Student: The target is a glycolipid-binding domain-containing protein from Sphingobacteriaceae: MKQRNILWKGTGDYCTLENCMVTMGERVNTVSAIVLGVIDNVPFRVNYILHADAKWRTTSFEVSYQLHNNLHKVNYSIDPKGNWTNKGIQYPLYCECAAVDISVTPFTNTLAVKSLELKAGESKTITVLYIDVVEHQTSVQTQTYTRLNENTYRFETADKSFTADIIFDDEGLVVNYPQLFERVYCG

The starting antibody Fv, numbered sequentially along each chain, is: VH: EVQLLESGGGLVQPGGSLRLSCAASGITSISSRTMYWVRQAPGKGLEWIGSIGGTPYGFTYYADSAKGRFTISRDNSKNTLYLQMNSLRAEDTAVYYCARRQYDYDSAYDLWGQGTLVTVSS VL: DIQMTQSPSSLSASVGDRVTITCQASESIDDDNLAWYQQKPGKAPKLLIYRADDLESGVPSRFSGSGSGTDFTLTISSLQPEDFATYYCQQLPSPTNPPYTFGGGTKVEIK

The two are predicted to dock like this:
């Protein structure tokens, strides 16, 4: 069992600090984090917990966040067949989602990198459930990752209106997300 | 105090192009929030044209009437939203408004510009 | 896509009257995704009601919203001279319906 504590600082429109703890086990990986911040003069706080299997496929998660005195929660369990459920209710719309993308953290980019296992030069497109905690919206989105070299992956949205070359460490954790996040601690 | 101001409207021939601008003033950045274009033909109702999402991705969505012809973009350094309109048709004649989505969980529009008139005619 | 049908398309009323405007969605929507706007001639729309029944800051309490599912109502309890305008409902994006949709509008005129 291996543990990492990572702190990320927002460097663009986000004025954030994240404390993320990753516990890597043989069968289960667990992620627990808090994000504190402000964007466009709107203060927010986010807690998330995420479980993944040995291949970094998400099996459950919960994102809890407070905006303007309202508390919100988004949580799902995902079975090995890719069925998404919450409190016994199935969500077939999400069946093609391979991962979750949480707007205020770079951690969920690690989910894609670890699960896709790209070779140098290889590209793959995945479908995610995108959770925009600032605007309190979710959507099903497609994203393309291209492995440029040993530590750099190009992330692109479906319409390529957003592109970033994200730098990861040897463990697949984000070091630099240009213009959005910078890692300030890992231990 | 936040204000939105559209510009770039005018008379254009069918098949022509125009670029509309929506400048935001005040302390609020347009890069952090979903921004919308809405048009209103003379004597008609409101029609949503498209939107561009906030940071980080800026997802764009377009009404069927605009797809393939109109492009929404944003210049964060100028705090300005754009609507590039190509292959204009007579039915595109309207007042064009930009609007900003309300903060976080309120998805209604809360700030509108004054509008800019586009007339497409020979 | 969801269609929003407003009725009536116009109405005439006197100062002090109670006015009711309805908006019907072609399929059930979350009431968090329903808003009402006021537009006066030559001006941009102004938000009145969001999340079906929440008053926007600065909107007089004579305005109220109600409804759920497919049927929504805007009520003006005692019409004032400044309330003569066109009113629009709007359905807002959701994970299953990303477009925005306005109703056709209801013009409120002085009798």
């Amino acid at each position: 069992m291996k543990q990492r504590n990572i702190l990320w600082k927002g460097t663009g429109d986000y004025c954030t600090l994240e404390n993320c703890m990753v516990t890597m086990g043989e069968r289960v990986n667990t992620v627990s984090a808090i994000v504190l911040g402000v964007i466009d003069n709107v203060p927010f706080r986010v807690n998330y917990i995420l479980h993944a299997d040995a291949k970094w496929r998400t099996t459950s998660f919960e994102v809890s966040y407070q905006l303007h005195n309202n508390l919100h929660k988004v949580n799902y369990s995902i079975d090995p067949k890719g069925n998404w459920t919450n409190k016994g209710i199935q969500y077939p719309l999400y069946c093609e989602c391979a991962a979750v993308d949480i707007s205020v953290t770079p951690f969920t980019n690690t989910l894609a990198v670890k699960s896709l296992e790209l070779k140098a030069g290889e590209s793959k497109t995945i479908t995610v459930l995108y959770i925009d905690v600032v605007e309190h919206q979710t959507s099903v989105q497609t994203q393309t990752y291209t492995r440029l070299n040993e530590n750099t992956y190009r992330f692109e949205t479906a319409d390529k209106s957003f592109t970033a070359d994200i730098i990861f460490d040897d463990e697949g954790l984000v070091v630099n997300y240009p213009q959005l996040f910078e890692r300030v601690y890992c231990g | 105090e936040v204000q939105l101001l559209e510009s770039g409207g005018g008379l254009v021939q069918p098949g022509g192009s125009l670029r509309l601008s929506c400048a935001a003033s005040g302390i609020t950045s347009i890069s952090s929030r979903t921004m919308y274009w809405v048009r209103q033909a003379p004597g008609k109702g409101l029609e949503w044209i498209g939107s561009i999402g906030g940071t980080p991705y800026g997802f764009t969505y377009y009404a069927d009437s605009a797809k393939g012809r109109f492009t929404i973009s944003r210049d964060n350094s100028k705090n300005t939203l754009y609507l590039q309109m190509n292959s204009l048709r007579a039915e595109d004649t309207a007042v064009y408004y930009c609007a900003r989505r309300q903060y976080d969980y309120d998805s209604a529009y809360d700030l509108w510009g004054q509008g800019t008139l586009v007339t497409v005619s020979s | 896509d969801i269609q929003m049908t407003q009725s009536p398309s116009s109405l005439s009323a006197s100062v002090g009257d109670r006015v009711t405007i309805t908006c019907q969605a072609s399929e059930s929507i979350d009431d968090d995704n329903l808003a009402w706007y006021q537009q006066k001639p030559g001006k941009a729309p102004k938000l009145l009601i969001y999340r079906a029944d929440d008053l926007e800051s600065g909107v007089p309490s004579r305005f109220s919203g109600s409804g759920s599912g497919t049927d929504f109502t805007l009520t003006i309890s005692s019409l004032q001279p400044e309330d003569f305008a066109t009113y629009y409902c709007q359905q807002l994006p959701s994970p299953t319906n990303p477009p925005y949709t306005f109703g056709g509008g209801t013009k409120v005129e002085i009798k």

Tutor: Every structure and binding effect here is predicted, not measured.

Student: Round one changes heavy-chain tyrosine 57 to threonine and tyrosine 105 to aspartate. What do those tyrosines touch?

Tutor: Tyr57 hydrogen-bonds to target Asp101 amid Tyr130, Phe155, Thr157 and Phe162; Tyr105 meets target Asn70, His72 and His136. The variant is far inferior by the score, and cannot be placed reliably. Losing aromatic packing probably hurts.

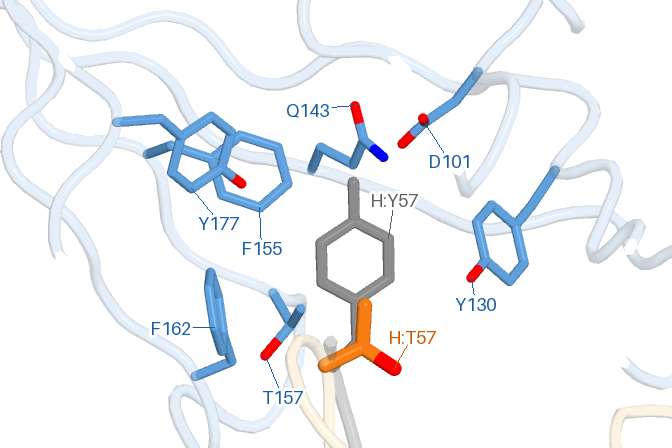
Heavy-chain tyrosine 57 (gray) to threonine (orange), overlaid on the earlier pose, with target Tyr130 and Phe155 (blue). Here and below, any dashes link polar atoms that lie close in one sampled model; a bond that most other predictions lack is treated as absent in the text.

Student: Round two changes heavy-chain threonine 34 to alanine and light-chain proline 98 to valine. Thr34 hydrogen-bonds to target Glu135; Pro98 has no lasting contact.

Tutor: This is superior by the score and becomes the baseline. Ala34 rests against Glu135, keeping the backbone bond, while heavy-chain Arg33 moves its salt bridge from target Asp40 to Glu135. That rearrangement may help, though Val98, still without a partner, could contribute indirectly.

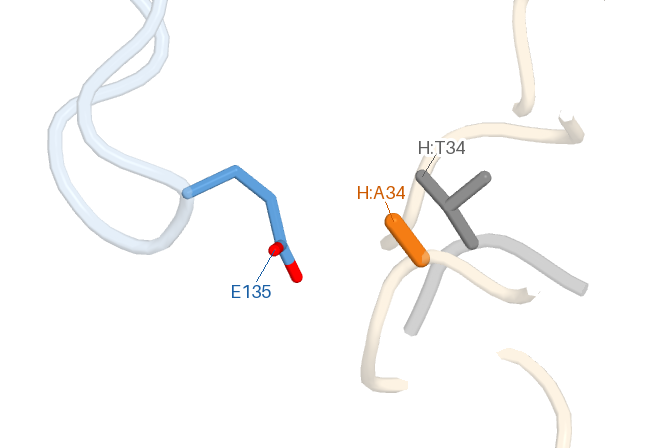
Heavy-chain threonine 34 to alanine beside target Glu135.

Student: Round three changes heavy-chain serine 32 to arginine, tyrosine 36 to histidine and arginine 101 to tyrosine, plus light-chain proline 93 to leucine. Ser32 touches target Asp13 and Ile39, Arg101 salt-bridges target Glu135, Pro93 meets target Gln137, and Tyr36 grazes those last two.

Tutor: By the score, it is far inferior. Arg32 pairs with target Asp40, but Tyr101 merely leans on Glu135, and His36 and Leu93 disengage. Removing a positive partner for Glu135 may be costly.

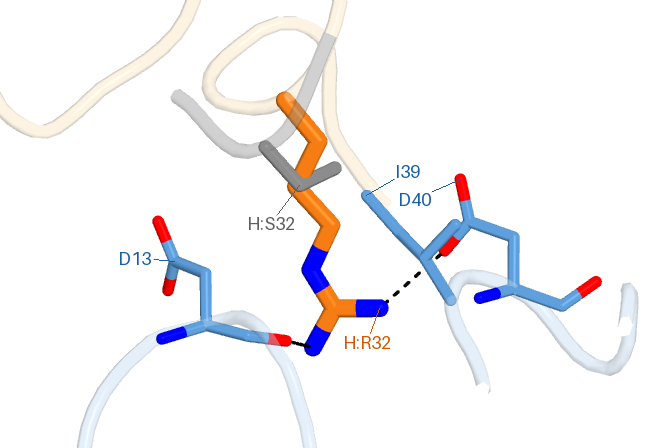
Heavy-chain serine 32 to arginine near target Asp13, Ile39 and Asp40.

Student: Round four changes heavy-chain alanine 34 to glycine, tyrosine 57 to leucine, tyrosine 103 to valine and aspartate 106 to threonine. Ala34 meets target Glu135, Tyr57 occupies the aromatic pocket, Tyr103 brushes target His68, and Asp106 hydrogen-bonds to target Asn70 and His72.

Tutor: The combination is far inferior by the score. Val103 reaches target Asp40 and Val42, but Gly34 loses packing, Thr106 disengages, and Leu57 stays in the pocket without bonding to target Asp101. The missing polar contacts probably matter.

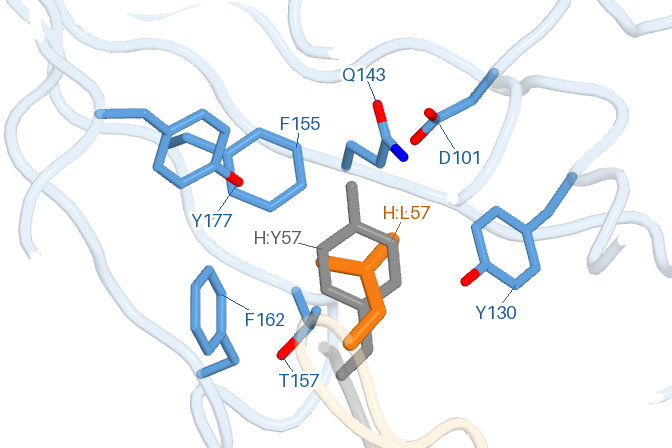
Heavy-chain tyrosine 57 to leucine among target Asp101, Tyr130 and Phe162.

Student: Round five changes heavy-chain tyrosine 57 to isoleucine, in that pocket, and tyrosine 105 to tryptophan. Tyr105 now lies against target Leu67 and Val134.

Tutor: It is far inferior by the score. Ile57 retains only target Phe155 and Phe162, and Trp105 finds no stable partner. A short, branched side chain seems a poor substitute for the pocket's ring and hydroxyl.

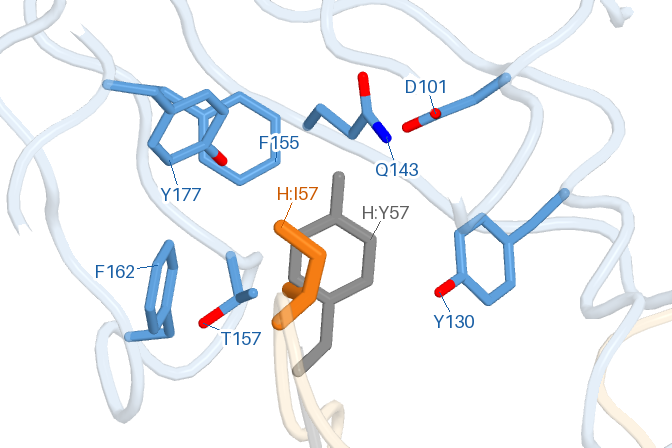
Heavy-chain tyrosine 57 to isoleucine near target Phe155 and Phe162.

Student: Round six changes heavy-chain serines 31 and 32 to lysine and proline 56 to glycine, plus light-chain aspartate 32 to asparagine. Both serines contact target Asp13, Pro56 meets target Phe162 and Leu180, and Asp32 skims target His72.

Tutor: The result is far inferior by the score. Lys32 keeps its neighbors, but the other replacements make little contact, and heavy-chain Arg33 and Ala34 lose their bonds to target Glu135. The long lysines and flexible glycine may unsettle these loops.

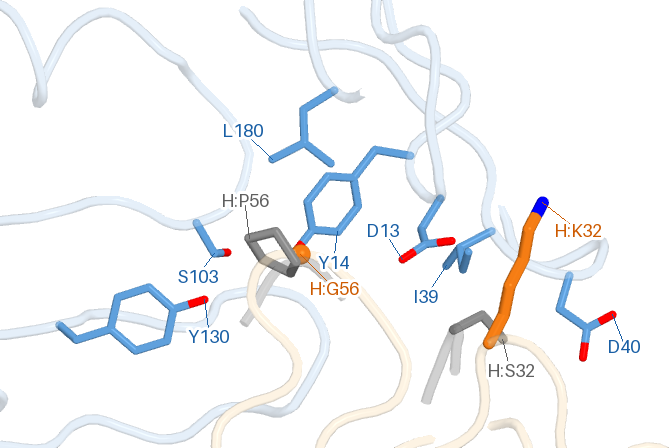
Heavy-chain proline 56 to glycine and serine 32 to lysine near target Asp13, Ile39 and Leu180.

Student: Round seven changes heavy-chain serine 31 to glycine and tyrosine 103 to phenylalanine. Ser31 hydrogen-bonds to target Asp13; Tyr103 grazes target His68.

Tutor: The score is about level, so the baseline stays. Phe103 settles against target Ile39, Asp40 and Val42, perhaps offsetting the lost serine bond.

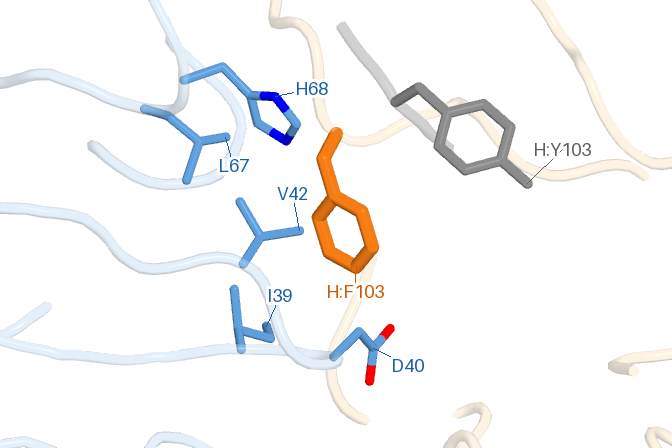
Heavy-chain tyrosine 103 to phenylalanine beside target Ile39, Asp40 and Val42.

Student: Round eight changes heavy-chain proline 56 to serine, phenylalanine 59 to tyrosine and serine 107 to tyrosine, plus light-chain aspartate 30 to lysine. Pro56 touches target Phe162 and Leu180, and Phe59 target Tyr130, Gln141 and Thr157; the others lack regular partners.

Tutor: Superior by the score, this becomes the baseline. The pose shifts: Ser56 hydrogen-bonds to target Asp13, Tyr59 adds a bond to target Gln143, Tyr107 covers target Glu135 and His136, and Lys30 brushes the surface around target His72. Added hydroxyls and packing plausibly help, but no replacement is isolated.

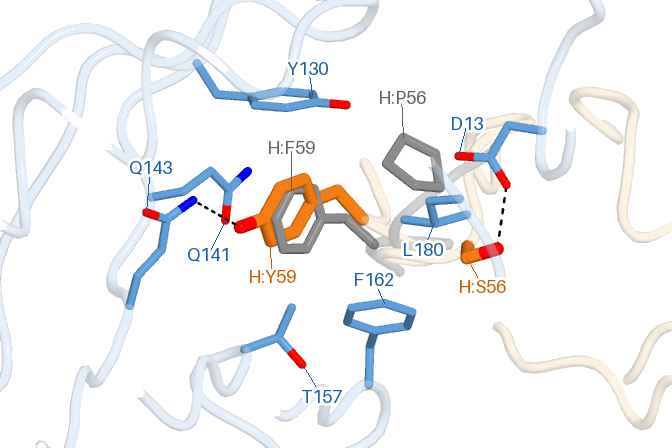
Heavy-chain phenylalanine 59 to tyrosine and proline 56 to serine with target Asp13, Gln143 and Phe162.

Student: Round nine changes heavy-chain aspartate 106 to tyrosine and light-chain threonine 96 to aspartate. Asp106 hydrogen-bonds to target Asn70; Thr96 has no persistent contact.

Tutor: The pair is superior by the score, and both carry forward. Tyr106 lies against Asn70, which gains a bond from the backbone of heavy-chain Tyr103, and Asp96 hydrogen-bonds to target Tyr76. The broader bonding may explain the gain.

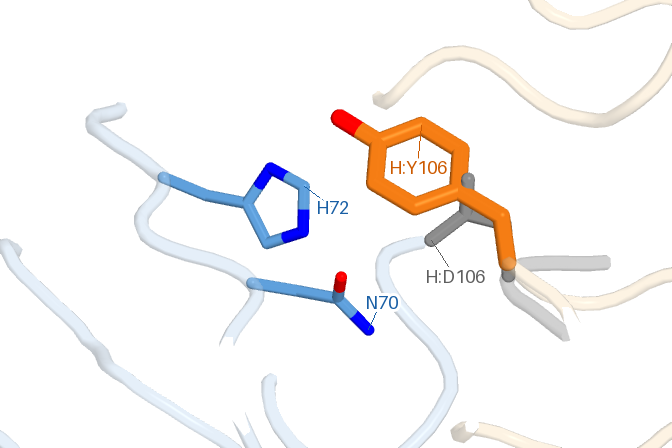
Heavy-chain aspartate 106 to tyrosine near target Asn70 and His72, with the old binder overlaid on the new pose.

Student: Round ten changes heavy-chain serine 32 to alanine, tyrosine 59 to leucine and tyrosine 107 to asparagine, plus light-chain aspartate 96 to tryptophan. Ser32, Tyr59 and Asp96 hydrogen-bond to target Asp13, Gln143 and Tyr76 respectively; Tyr107 covers target Glu135 and His136.

Tutor: By the score this is far inferior, and no dependable arrangement emerges. Stripping rings and hydrogen-bonding groups together likely removes too much support.

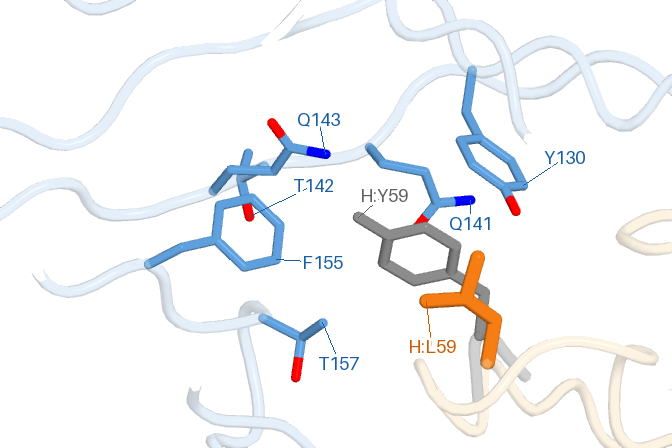
Heavy-chain tyrosine 59 to leucine near target Tyr130, Gln141 and Gln143.

Student: Round eleven changes heavy-chain tyrosine 59 to phenylalanine, tyrosine 103 to leucine and tyrosine 107 to tryptophan, plus light-chain aspartate 96 to glutamate. Tyr103 now touches target Ile39, Leu67 and Val134 and bonds to Asn70 and Glu135; the others sit as just described.

Tutor: It roughly ties by the score, leaving the baseline unchanged. Phe59 keeps its packing, Glu96 keeps its bond, Leu103 meets target Val42 and Leu67, and Trp107 adds target His72 and Val134. Similar chemistry seems tolerated, although some polar contacts disappear.

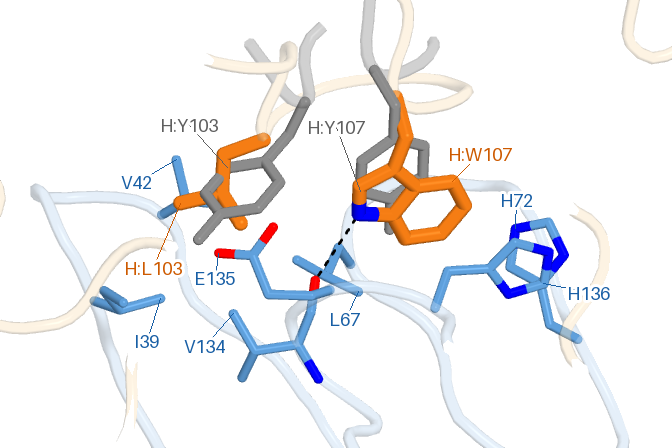
Heavy-chain tyrosine 103 to leucine and tyrosine 107 to tryptophan near target Leu67, Val134 and His136.

Student: Round twelve changes heavy-chain threonine 28 to isoleucine and threonine 55 to glycine. Thr28 has no settled contact; Thr55 touches target Asp13 and Tyr14 and hydrogen-bonds to Tyr130.

Tutor: This is inferior by the score. Ile28 remains unengaged, while Gly55 only grazes Asp13 and Tyr14. Losing threonine's packing and hydroxyl is the likelier cause.

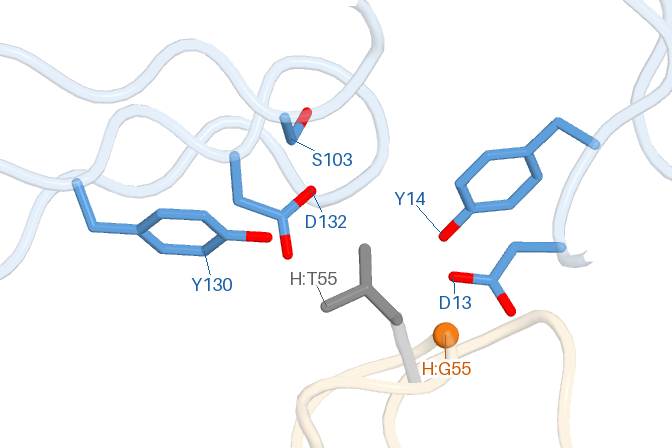
Heavy-chain threonine 55 to glycine beside target Asp13, Tyr14 and Tyr130.

Student: Round thirteen changes heavy-chain tyrosine 36 to histidine, tyrosine 57 to arginine and tyrosine 103 to phenylalanine, plus light-chain proline 95 to alanine. Tyr36 skims target Glu135, Tyr103 bonds to it, Tyr57 now bonds to target Tyr177, and Pro95 holds target His136 and Thr138.

Tutor: The set is inferior by the score. Arg57 keeps most pocket contacts and salt-bridges target Asp101, and Phe103 still packs. However, His36 and Ala95 largely disengage, and heavy-chain Arg101 and Phe103 lack the former bonds to Glu135. Those losses may outweigh the new charge pair.

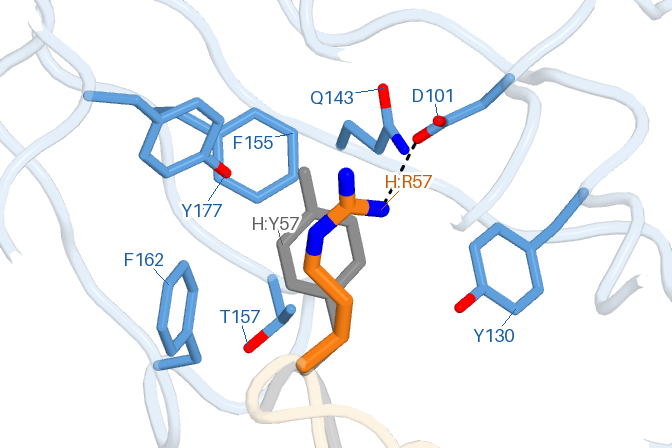
Heavy-chain tyrosine 57 to arginine among target Asp101, Phe155 and Tyr177.

Student: Round fourteen changes heavy-chain threonine 55 to glycine and aspartate 104 to serine. Thr55 contacts target Asp13, Tyr14 and Tyr130; Asp104 rests against target His68.

Tutor: By the score, it is inferior. Both new residues make only glancing contact, and heavy-chain Ala34 loses target Glu135. Two setbacks sharing Gly55 suggest that threonine matters, without proving it.

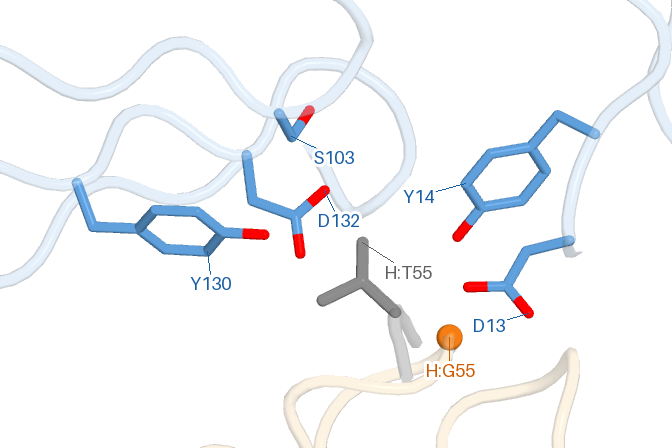
Heavy-chain threonine 55 to glycine near target Asp13, Tyr14 and Tyr130.

Student: Which design is best overall?

Tutor: Round nine's, which is far superior to the start by the score and has a confidently predicted interface. It carries heavy-chain Ala34, Ser56, Tyr59, Tyr106 and Tyr107, with light-chain Lys30, Asp96 and Val98: VH: EVQLLESGGGLVQPGGSLRLSCAASGITSISSRAMYWVRQAPGKGLEWIGSIGGTSYGYTYYADSAKGRFTISRDNSKNTLYLQMNSLRAEDTAVYYCARRQYDYYYAYDLWGQGTLVTVSS VL: DIQMTQSPSSLSASVGDRVTITCQASESIKDDNLAWYQQKPGKAPKLLIYRADDLESGVPSRFSGSGSGTDFTLTISSLQPEDFATYYCQQLPSPDNVPYTFGGGTKVEIK

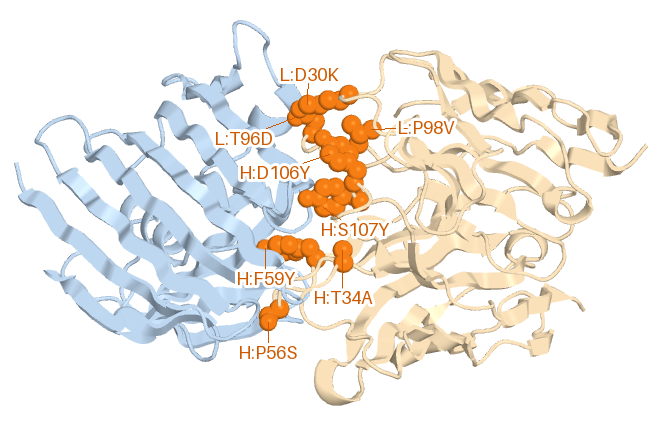
The final complex, with the target pale blue, the binder pale orange and replaced side chains as orange spheres.

Student: What does this target want from a binder?

Tutor: The predictions favor tyrosine at heavy-chain 57, whose ring and hydroxyl suit an aromatic pocket with polar partners. Beside it, they favor a ring at heavy-chain 59 and small hydroxyl-bearing residues at 32, 55 and 56, near target Asp13.

Around target Glu135, they favor heavy-chain Ala34, positive Arg101, a sizable hydrophobic side chain at 103 and an aromatic at 107. Heavy-chain Tyr106, light-chain Pro95 and an acid at light-chain 96 extend the modelled interface.

They disfavor aliphatic residues or threonine at heavy-chain 57, glycine at 55 or 56, and long positive side chains at 32. Because every round combines replacements, each positional preference remains an inference.